The target is the site-specific recombinase XerD from Lachnospiraceae.

Target sequence: MEDFIMYEEIFNQIRSAANKRNLKDSTIHAYCTSVAHFLNHTAKDIDALTTDDVDIFLTEKKLSGISPETYNHYHSGIRFFYKKILKKNWDDDDIPRMKRDRKLPTVT

Starting binder sequence: MSFEEKHARFMEYVREVLRELGSAEAKWAQVMGDFAYGLIERYRRAGDLARARRVEERFEELMDIYVEILREERERARRQ

Folding the sequences together gives this model.
């Protein structure tokens, strides 16, 4: 199987699924870009991908100093890929968006 | 001409079309060009030169296709 042709098919599936959902061209572009960066970083066969791979990638992006907005763009695009294309279970508690910890100082 | 030189010229052309038209086709070409380059770099770093070369050859074919699509798109836009 040609490695690049398989990736061409994956990106076509992302575009098709996003178009079926009437997502804007800018959103489709952001999703494809996010998935492309993720796949290049992870260097795993598609069949071997887990949510741990996503956590590693997003953690490295966070530590690199990207903005919360950019982080959440990656999160949304990769979440779409896992749920709609790979059909894998995704646990939002395991891979949260960046905003969840700002109001942490409780009285406890 | 090396793959890197062909790719750089291709990406420059894609960015030019993006600035002019902002089309879905140009956005798609940009995503694929960035992805192909990153994948080639990854395989080269891993020492898998055969895979890197296969990606180069496939994407060289795609660059010709994308350039033709974008050229036709620009011609249509300029006639209006």
């Amino acid at each position: 199987m040609e490695d690049f042709i398989m990736y061409e098919e994956i990106f076509n599936q992302i575009r098709s699924a996003a178009n079926k959902r009437n997502l804007k061209d800018s959103t489709i572009h952001a999703y494809c870009t996010s998935v492309a960066h993720f796949l290049n970083h992870t260097a795993k066969d598609i069949d071997a991908l887990t949510t741990d791979d996503v956590d590693i990638f997003l953690t490295e992006k966070k530590l690199s100093g990207i903005s919360p907005e950019t982080y959440n763009h990656y999160h949304s695009g990769i979440r779409f890929f896992y749920k709609k294309i790979l059909k894998k279970n995704w646990d939002d508690d395991d891979i949260p968006r960046m905003k969840r910890d700002r109001k942490l100082p409780t009285v406890t | 001409m090396s793959f890197e030189e062909k790719h750089a010229r291709f990406m420059e052309y894609v960015r030019e079309v993006l600035r002019e038209l902002g089309s879905a086709e140009a956005k798609w070409a940009q995503v694929m060009g960035d992805f192909a380059y990153g994948l080639i770099e990854r395989y080269r770093r891993a020492g898998d030169l055969a895979r890197a070369r296969r990606v180069e050859e496939r994407f060289e074919e795609l660059m010709d296709i994308y350039v033709e699509i974008l050229r036709e798109e620009r011609e249509r836009a300029r006639r209006q």

All structures and binding effects here are computational predictions, not experimental measurements.

## Met32 to Ile, Phe35 to His

In the starting binder, our first reference, Met32 touches target Phe4 and Phe11, while Phe35 touches both plus Tyr7, Ala36 and Asn40. With Met32 to Ile and Phe35 to His, predicted affinity falls sharply. No reliable pose emerges, perhaps because the smaller, polar histidine covers this aromatic patch poorly.

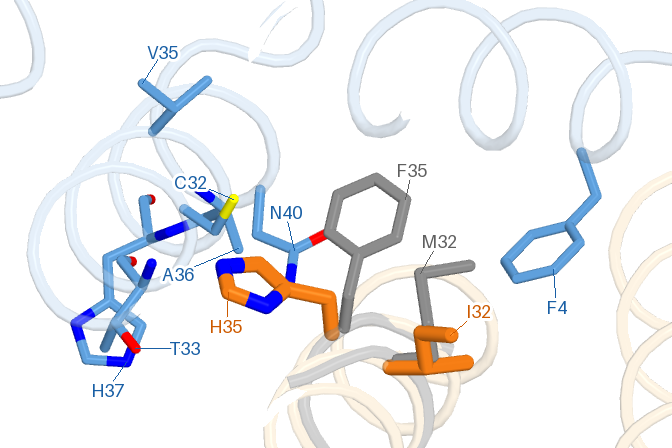
Phe35 to His and Met32 to Ile overlaid on the reference pose near target Phe4, Ala36 and Asn40, with old side chains gray, new ones orange and target residues blue. In every panel, a dashed line is a polar contact in that particular model; only those that persist from model to model count as bonds in the text.

## Gln30 to Ile, Leu39 to Asn

Binder Gln30 has no steady partner, while Leu39 rests against target Phe4 and Tyr7. With Gln30 to Ile and Leu39 to Asn in place, modelled binding drops steeply. The binder's placement becomes uncertain, plausibly because an amide cannot replace leucine's hydrophobic packing.

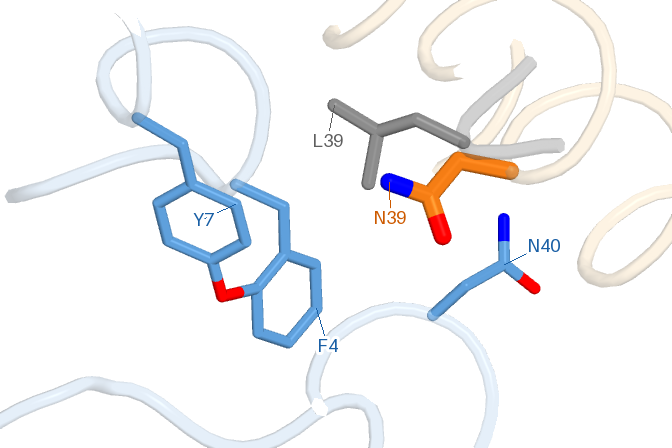
Leu39 to Asn beside target Phe4, Tyr7 and Asn40.

## Gly38 to Leu, Arg42 to Asn

Binder Gly38 grazes target Asn40, and Arg42 meets Ala43. In the Gly38 to Leu, Arg42 to Asn variant, predicted recognition is much poorer. No convincing complex forms; leucine may need room that glycine did not.

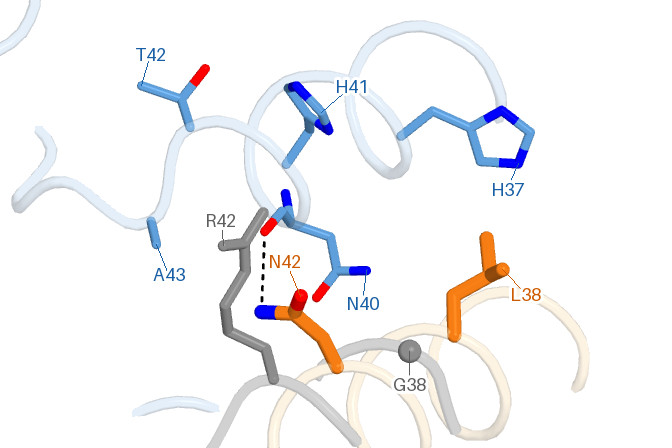
Gly38 to Leu and Arg42 to Asn near target His37, Asn40 and Ala43.

## Phe35 to Ile, Phe59 to Tyr

Binder Phe35 and Phe59 both contact target Phe4. Together, Phe35 to Ile and Phe59 to Tyr are predicted to be very detrimental to binding. The pose is unresolved, possibly because branched isoleucine cannot reproduce a broad, flat ring.

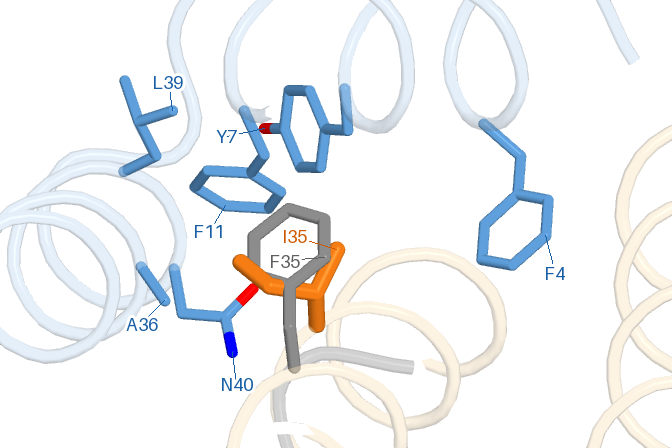
Phe35 to Ile among target Phe4, Tyr7 and Phe11.

## Phe35 to Gln, Gly38 to Asn

Binder Phe35 covers the target's aromatic patch, with Gly38 skimming Asn40. With Phe35 to Gln and Gly38 to Asn, computed affinity plunges. There is no dependable pose, and putting a polar amide against those rings is a likely cost.

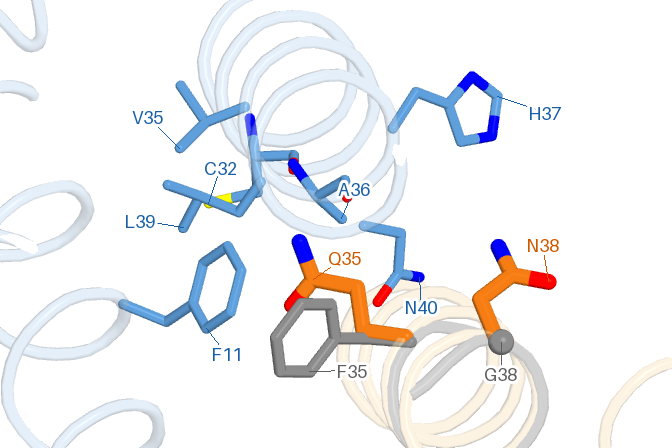
Phe35 to Gln and Gly38 to Asn overlaid on the reference pose near target Phe11, Ala36 and Asn40.

## Trp28 to Glu, Arg51 to Asn

Binder Trp28 lies against target Phe11, Arg15 and Cys32, while Arg51 forms a salt bridge with target Asp3. With Trp28 to Glu and Arg51 to Asn in place, predicted binding falls heavily. The complex is poorly defined; either a charge beside Phe11 or removal of the bridge could contribute.

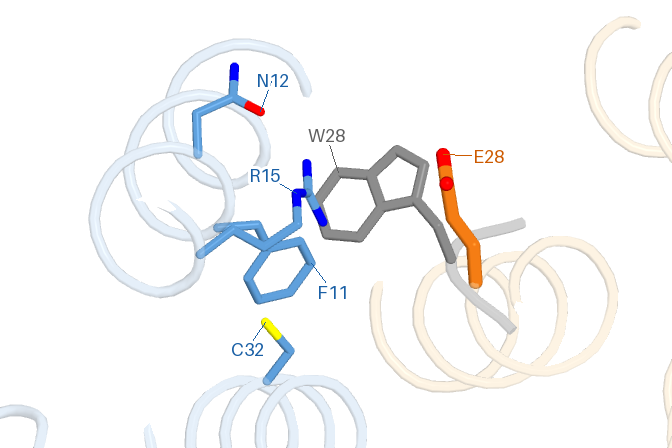
Trp28 to Glu beside target Phe11, Arg15 and Cys32.

## Phe35 to Leu, Arg42 to Glu

Binder Phe35 spans target Phe4, Tyr7 and Phe11, and Arg42 touches Ala43. In the Phe35 to Leu, Arg42 to Glu variant, modelled recognition is far poorer. The binder shifts: Leu35 meets target Phe11, Cys32 and Thr33, while Glu42 hydrogen-bonds to Asn40. These contacts apparently cannot offset losing target Phe4 at binder positions 35 and 55.

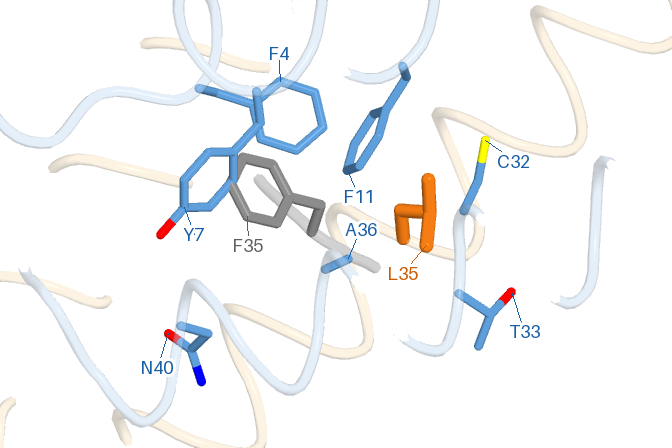
Phe35 to Leu with target Phe4, Phe11, Cys32 and Thr33.

## Trp28 to Asp, Arg42 to His

Binder Trp28 contacts target Phe11, Arg15 and Cys32, and Arg42 contacts Ala43. Trp28 to Asp with Arg42 to His is expected to harm binding severely. No trustworthy pose results, again suggesting that an acid suits position 28 poorly, despite the target's nearby arginine.

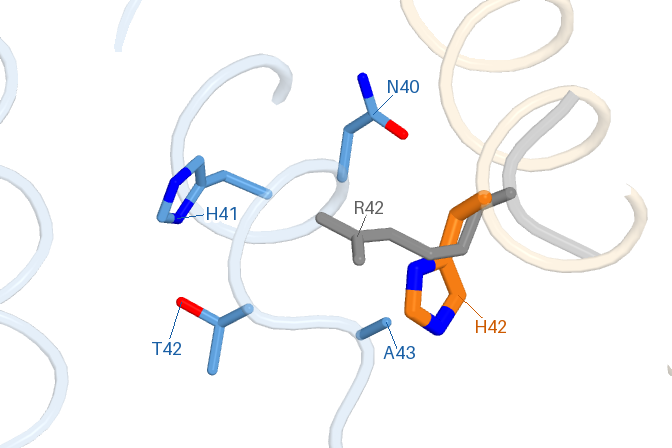
Arg42 to His near target Asn40 and Ala43.

## Trp28 to Met, Gln30 to Glu

Binder Trp28 leans on target Phe11, Arg15 and Cys32, whereas Gln30 lacks a lasting contact. With Trp28 to Met and Gln30 to Glu, predicted affinity rises, and this variant becomes the reference.

Met28 keeps target Phe11 and Arg15, Glu30 brushes target His29, and binder Glu25 gains a salt bridge to Arg15. The slimmer methionine may give that charged pair room to meet, though neither mutation is tested alone.

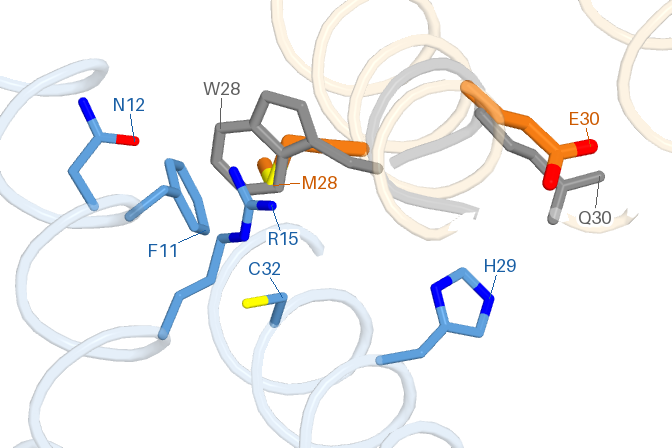
Trp28 to Met and Gln30 to Glu near target Phe11, Arg15 and His29.

## Lys27 to Glu, Met28 to Leu

Binder Lys27 pairs with target Asp25 and touches His29; Met28 touches target Phe11 and Arg15. With Lys27 to Glu and Met28 to Leu in place, computed binding drops sharply. Glu27 retains only His29, Leu28 retains only Arg15, and binder Glu25 loses its bridge. Repulsion between Glu27 and target Asp25 may compound these losses.

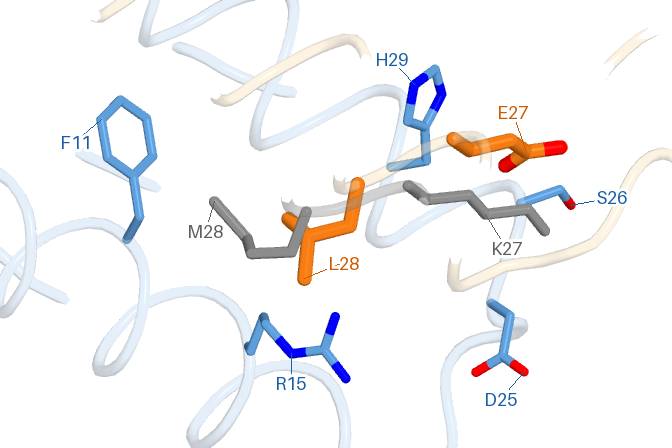
Lys27 to Glu and Met28 to Leu near target Phe11, Arg15, Asp25 and His29.

## Gly38 to Ala, Arg58 to Phe

Binder Gly38 sits by target Asn40, while Arg58 contacts target Phe4 and Ile5 and bridges to Glu8. In the Gly38 to Ala, Arg58 to Phe variant, predicted recognition is much weaker. No clear pose remains. Phenylalanine cannot form the salt bridge, and even a methyl group may crowd position 38.

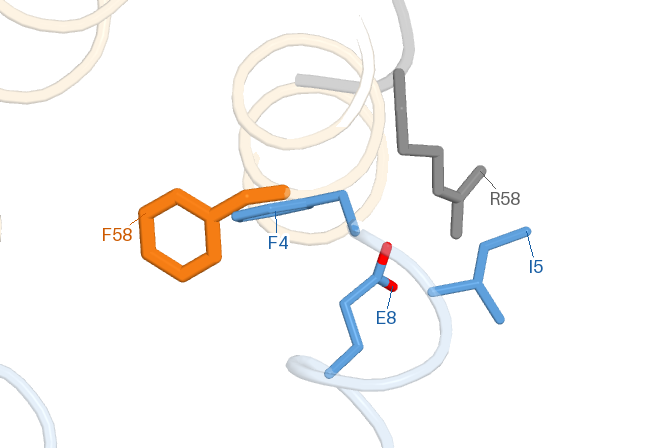
Arg58 to Phe overlaid on the reference pose beside target Phe4, Ile5 and Glu8.

## Lys27 to Arg, Val31 to Leu

Binder Lys27 engages target Asp25 and His29, and Val31 touches Cys32. Lys27 to Arg with Val31 to Leu is predicted to be detrimental relative to the reference. Leu31 adds target Phe11 and Ala36, but the salt bridges to target Asp25 and Arg15 disappear, and binder Leu39 leaves Phe4. The extra bulk may unsettle neighboring contacts.

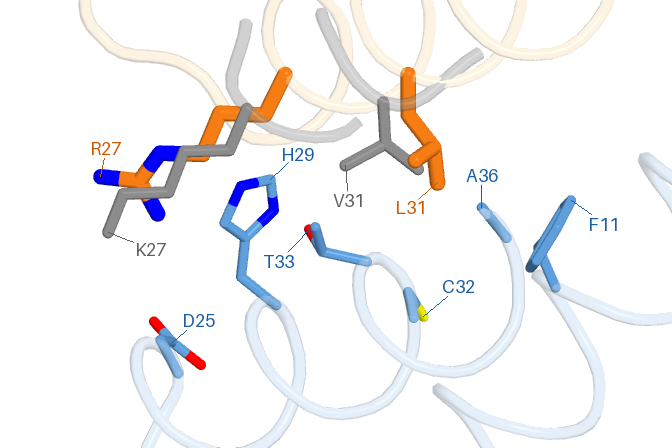
Lys27 to Arg and Val31 to Leu near target Phe11, Asp25, His29 and Cys32.

## Lys27 to Met, Asp34 to Glu

Binder Lys27 bridges to target Asp25, while Asp34 only skims Asn40. With Lys27 to Met and Asp34 to Glu, modelled affinity rises, and both mutations join the reference.

Met27 lies against target Asp25 and His29, and Glu34 lightly touches His37 and Asn40. Binder Glu30 gains a hydrogen bond to His29, while Val31 and Leu62 pick up target Phe11 and Phe4, respectively. A better overall fit seems to outweigh the lost bridge.

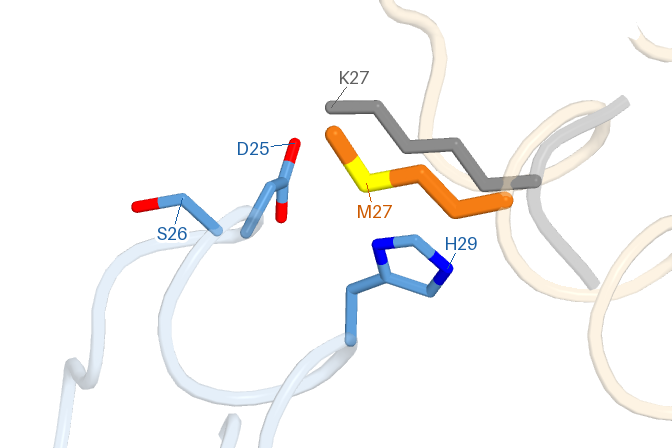
Lys27 to Met beside target Asp25, Ser26 and His29.

## Leu39 to Ala, Arg42 to Glu

Binder Leu39 covers target Phe4 and Tyr7, and Arg42 meets Ala43. With Leu39 to Ala and Arg42 to Glu in place, predicted binding falls steeply. Ala39 contacts target Met1 and, through a backbone hydrogen bond, Asn40, which Glu42 also touches. Alanine is probably too short to cover the aromatic rings.

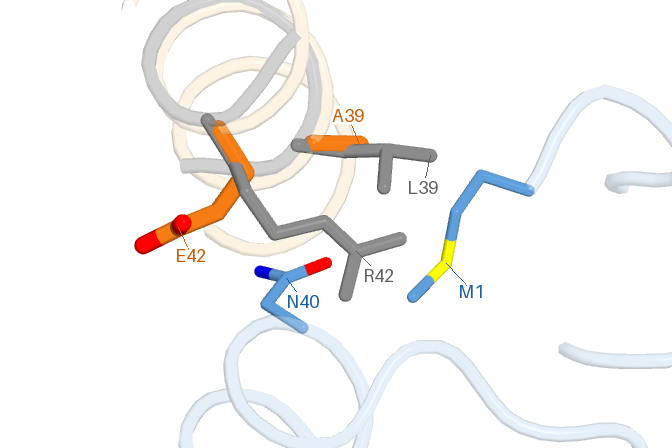
Leu39 to Ala and Arg42 to Glu near target Met1 and Asn40, with the reference overlaid on the new pose.

## Phe35 to Tyr, Leu39 to Ile

Binder Phe35 and Leu39 share target Phe4 and Tyr7. In the Phe35 to Tyr, Leu39 to Ile variant, computed recognition is far poorer. Tyr35 loses Phe4, Ile39 loses Tyr7, and binder Arg58 loses its bridge to target Glu8. Exact shape appears to matter here, even between chemically similar residues.

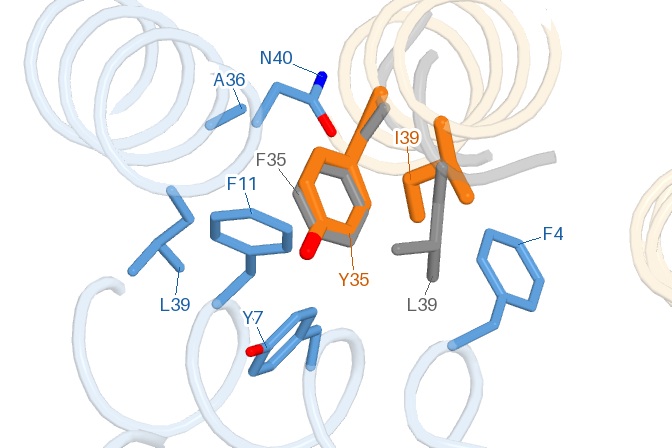
Phe35 to Tyr and Leu39 to Ile among target Phe4, Tyr7 and Phe11.

## Glu25 to Tyr, Val31 to Ile

Binder Glu25 pairs with target Arg15, and Val31 contacts Phe11 and Cys32. Glu25 to Tyr with Val31 to Ile is expected to weaken binding greatly. Ile31 adds target His29, but Tyr25 finds no stable partner, making the missing salt bridge a plausible cause.

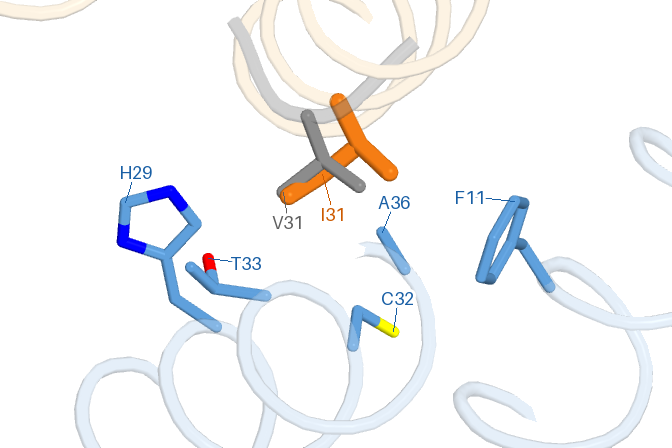
Val31 to Ile near target Phe11, His29 and Cys32.

## Glu30 to Ala, Glu34 to Lys

Binder Glu30 hydrogen-bonds to target His29, and Glu34 grazes His37 and Asn40. With Glu30 to Ala and Glu34 to Lys, predicted affinity drops sharply. The binder cannot be placed reliably. Alanine's side chain offers no hydrogen bond, and the target's histidines may favor acidic neighbors.

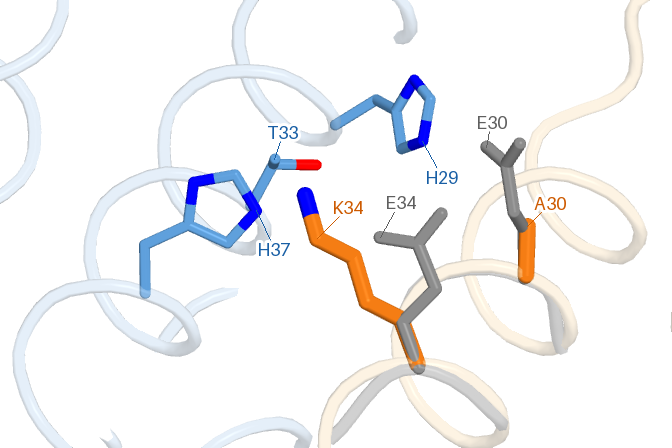
Glu30 to Ala and Glu34 to Lys overlaid on the reference pose near target His29, Thr33 and His37.

## Met28 to His, Phe59 to Met

Binder Met28 touches target Phe11 and Arg15, and Phe59 touches Phe4. With Met28 to His and Phe59 to Met in place, modelled binding rises, and both are kept. His28 gives up Phe11 but hydrogen-bonds to Arg15, while Met59 retains Phe4. The new bond may help, as may methionine's flexibility.

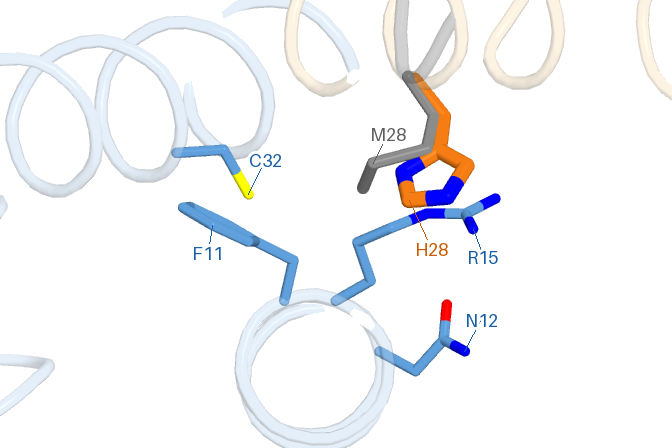
Met28 to His beside target Phe11, Asn12 and Arg15.

## What the target wants

This last variant is the best overall, with far better predicted binding than the start. It carries Lys27 to Met, Trp28 to His, Gln30 to Glu, Asp34 to Glu and Phe59 to Met.

Final binder sequence: MSFEEKHARFMEYVREVLRELGSAEAMHAEVMGEFAYGLIERYRRAGDLARARRVEERMEELMDIYVEILREERERARRQ

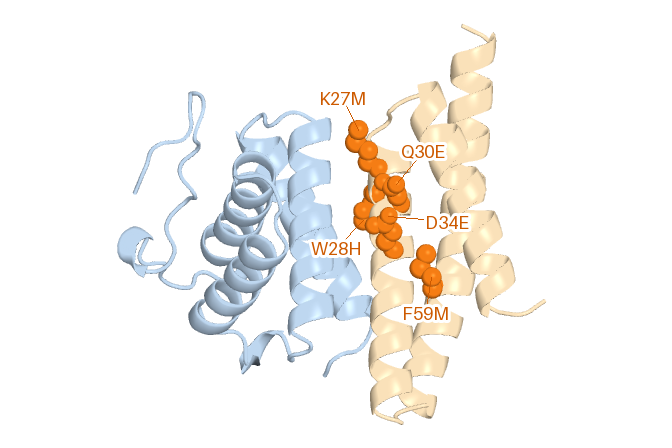
The final complex, with the target pale blue, the binder pale orange and side chains that differ from the start as orange spheres.

The predictions favor closely fitted hydrophobic side chains over target Phe4, Tyr7 and Phe11. Binder Val31, Met32, Phe35 and Leu39 supply them, while Ala36, Val55, Met59 and Leu62 help surround Phe4. Around this core, they favor binder Arg58 against target Glu8, Glu25 and His28 against target Arg15, and Met27 and Glu30 against target His29.

Because the mutations come in pairs, individual effects remain inferences. Still, every variant that replaces binder Phe35, Gly38, Leu39 or Arg42 is predicted to bind far worse, as is every one with an acid at position 27 or 28. The predictions therefore favor keeping those four residues, avoiding those acids, and refining packing and hydrogen bonds near target Arg15 and His29.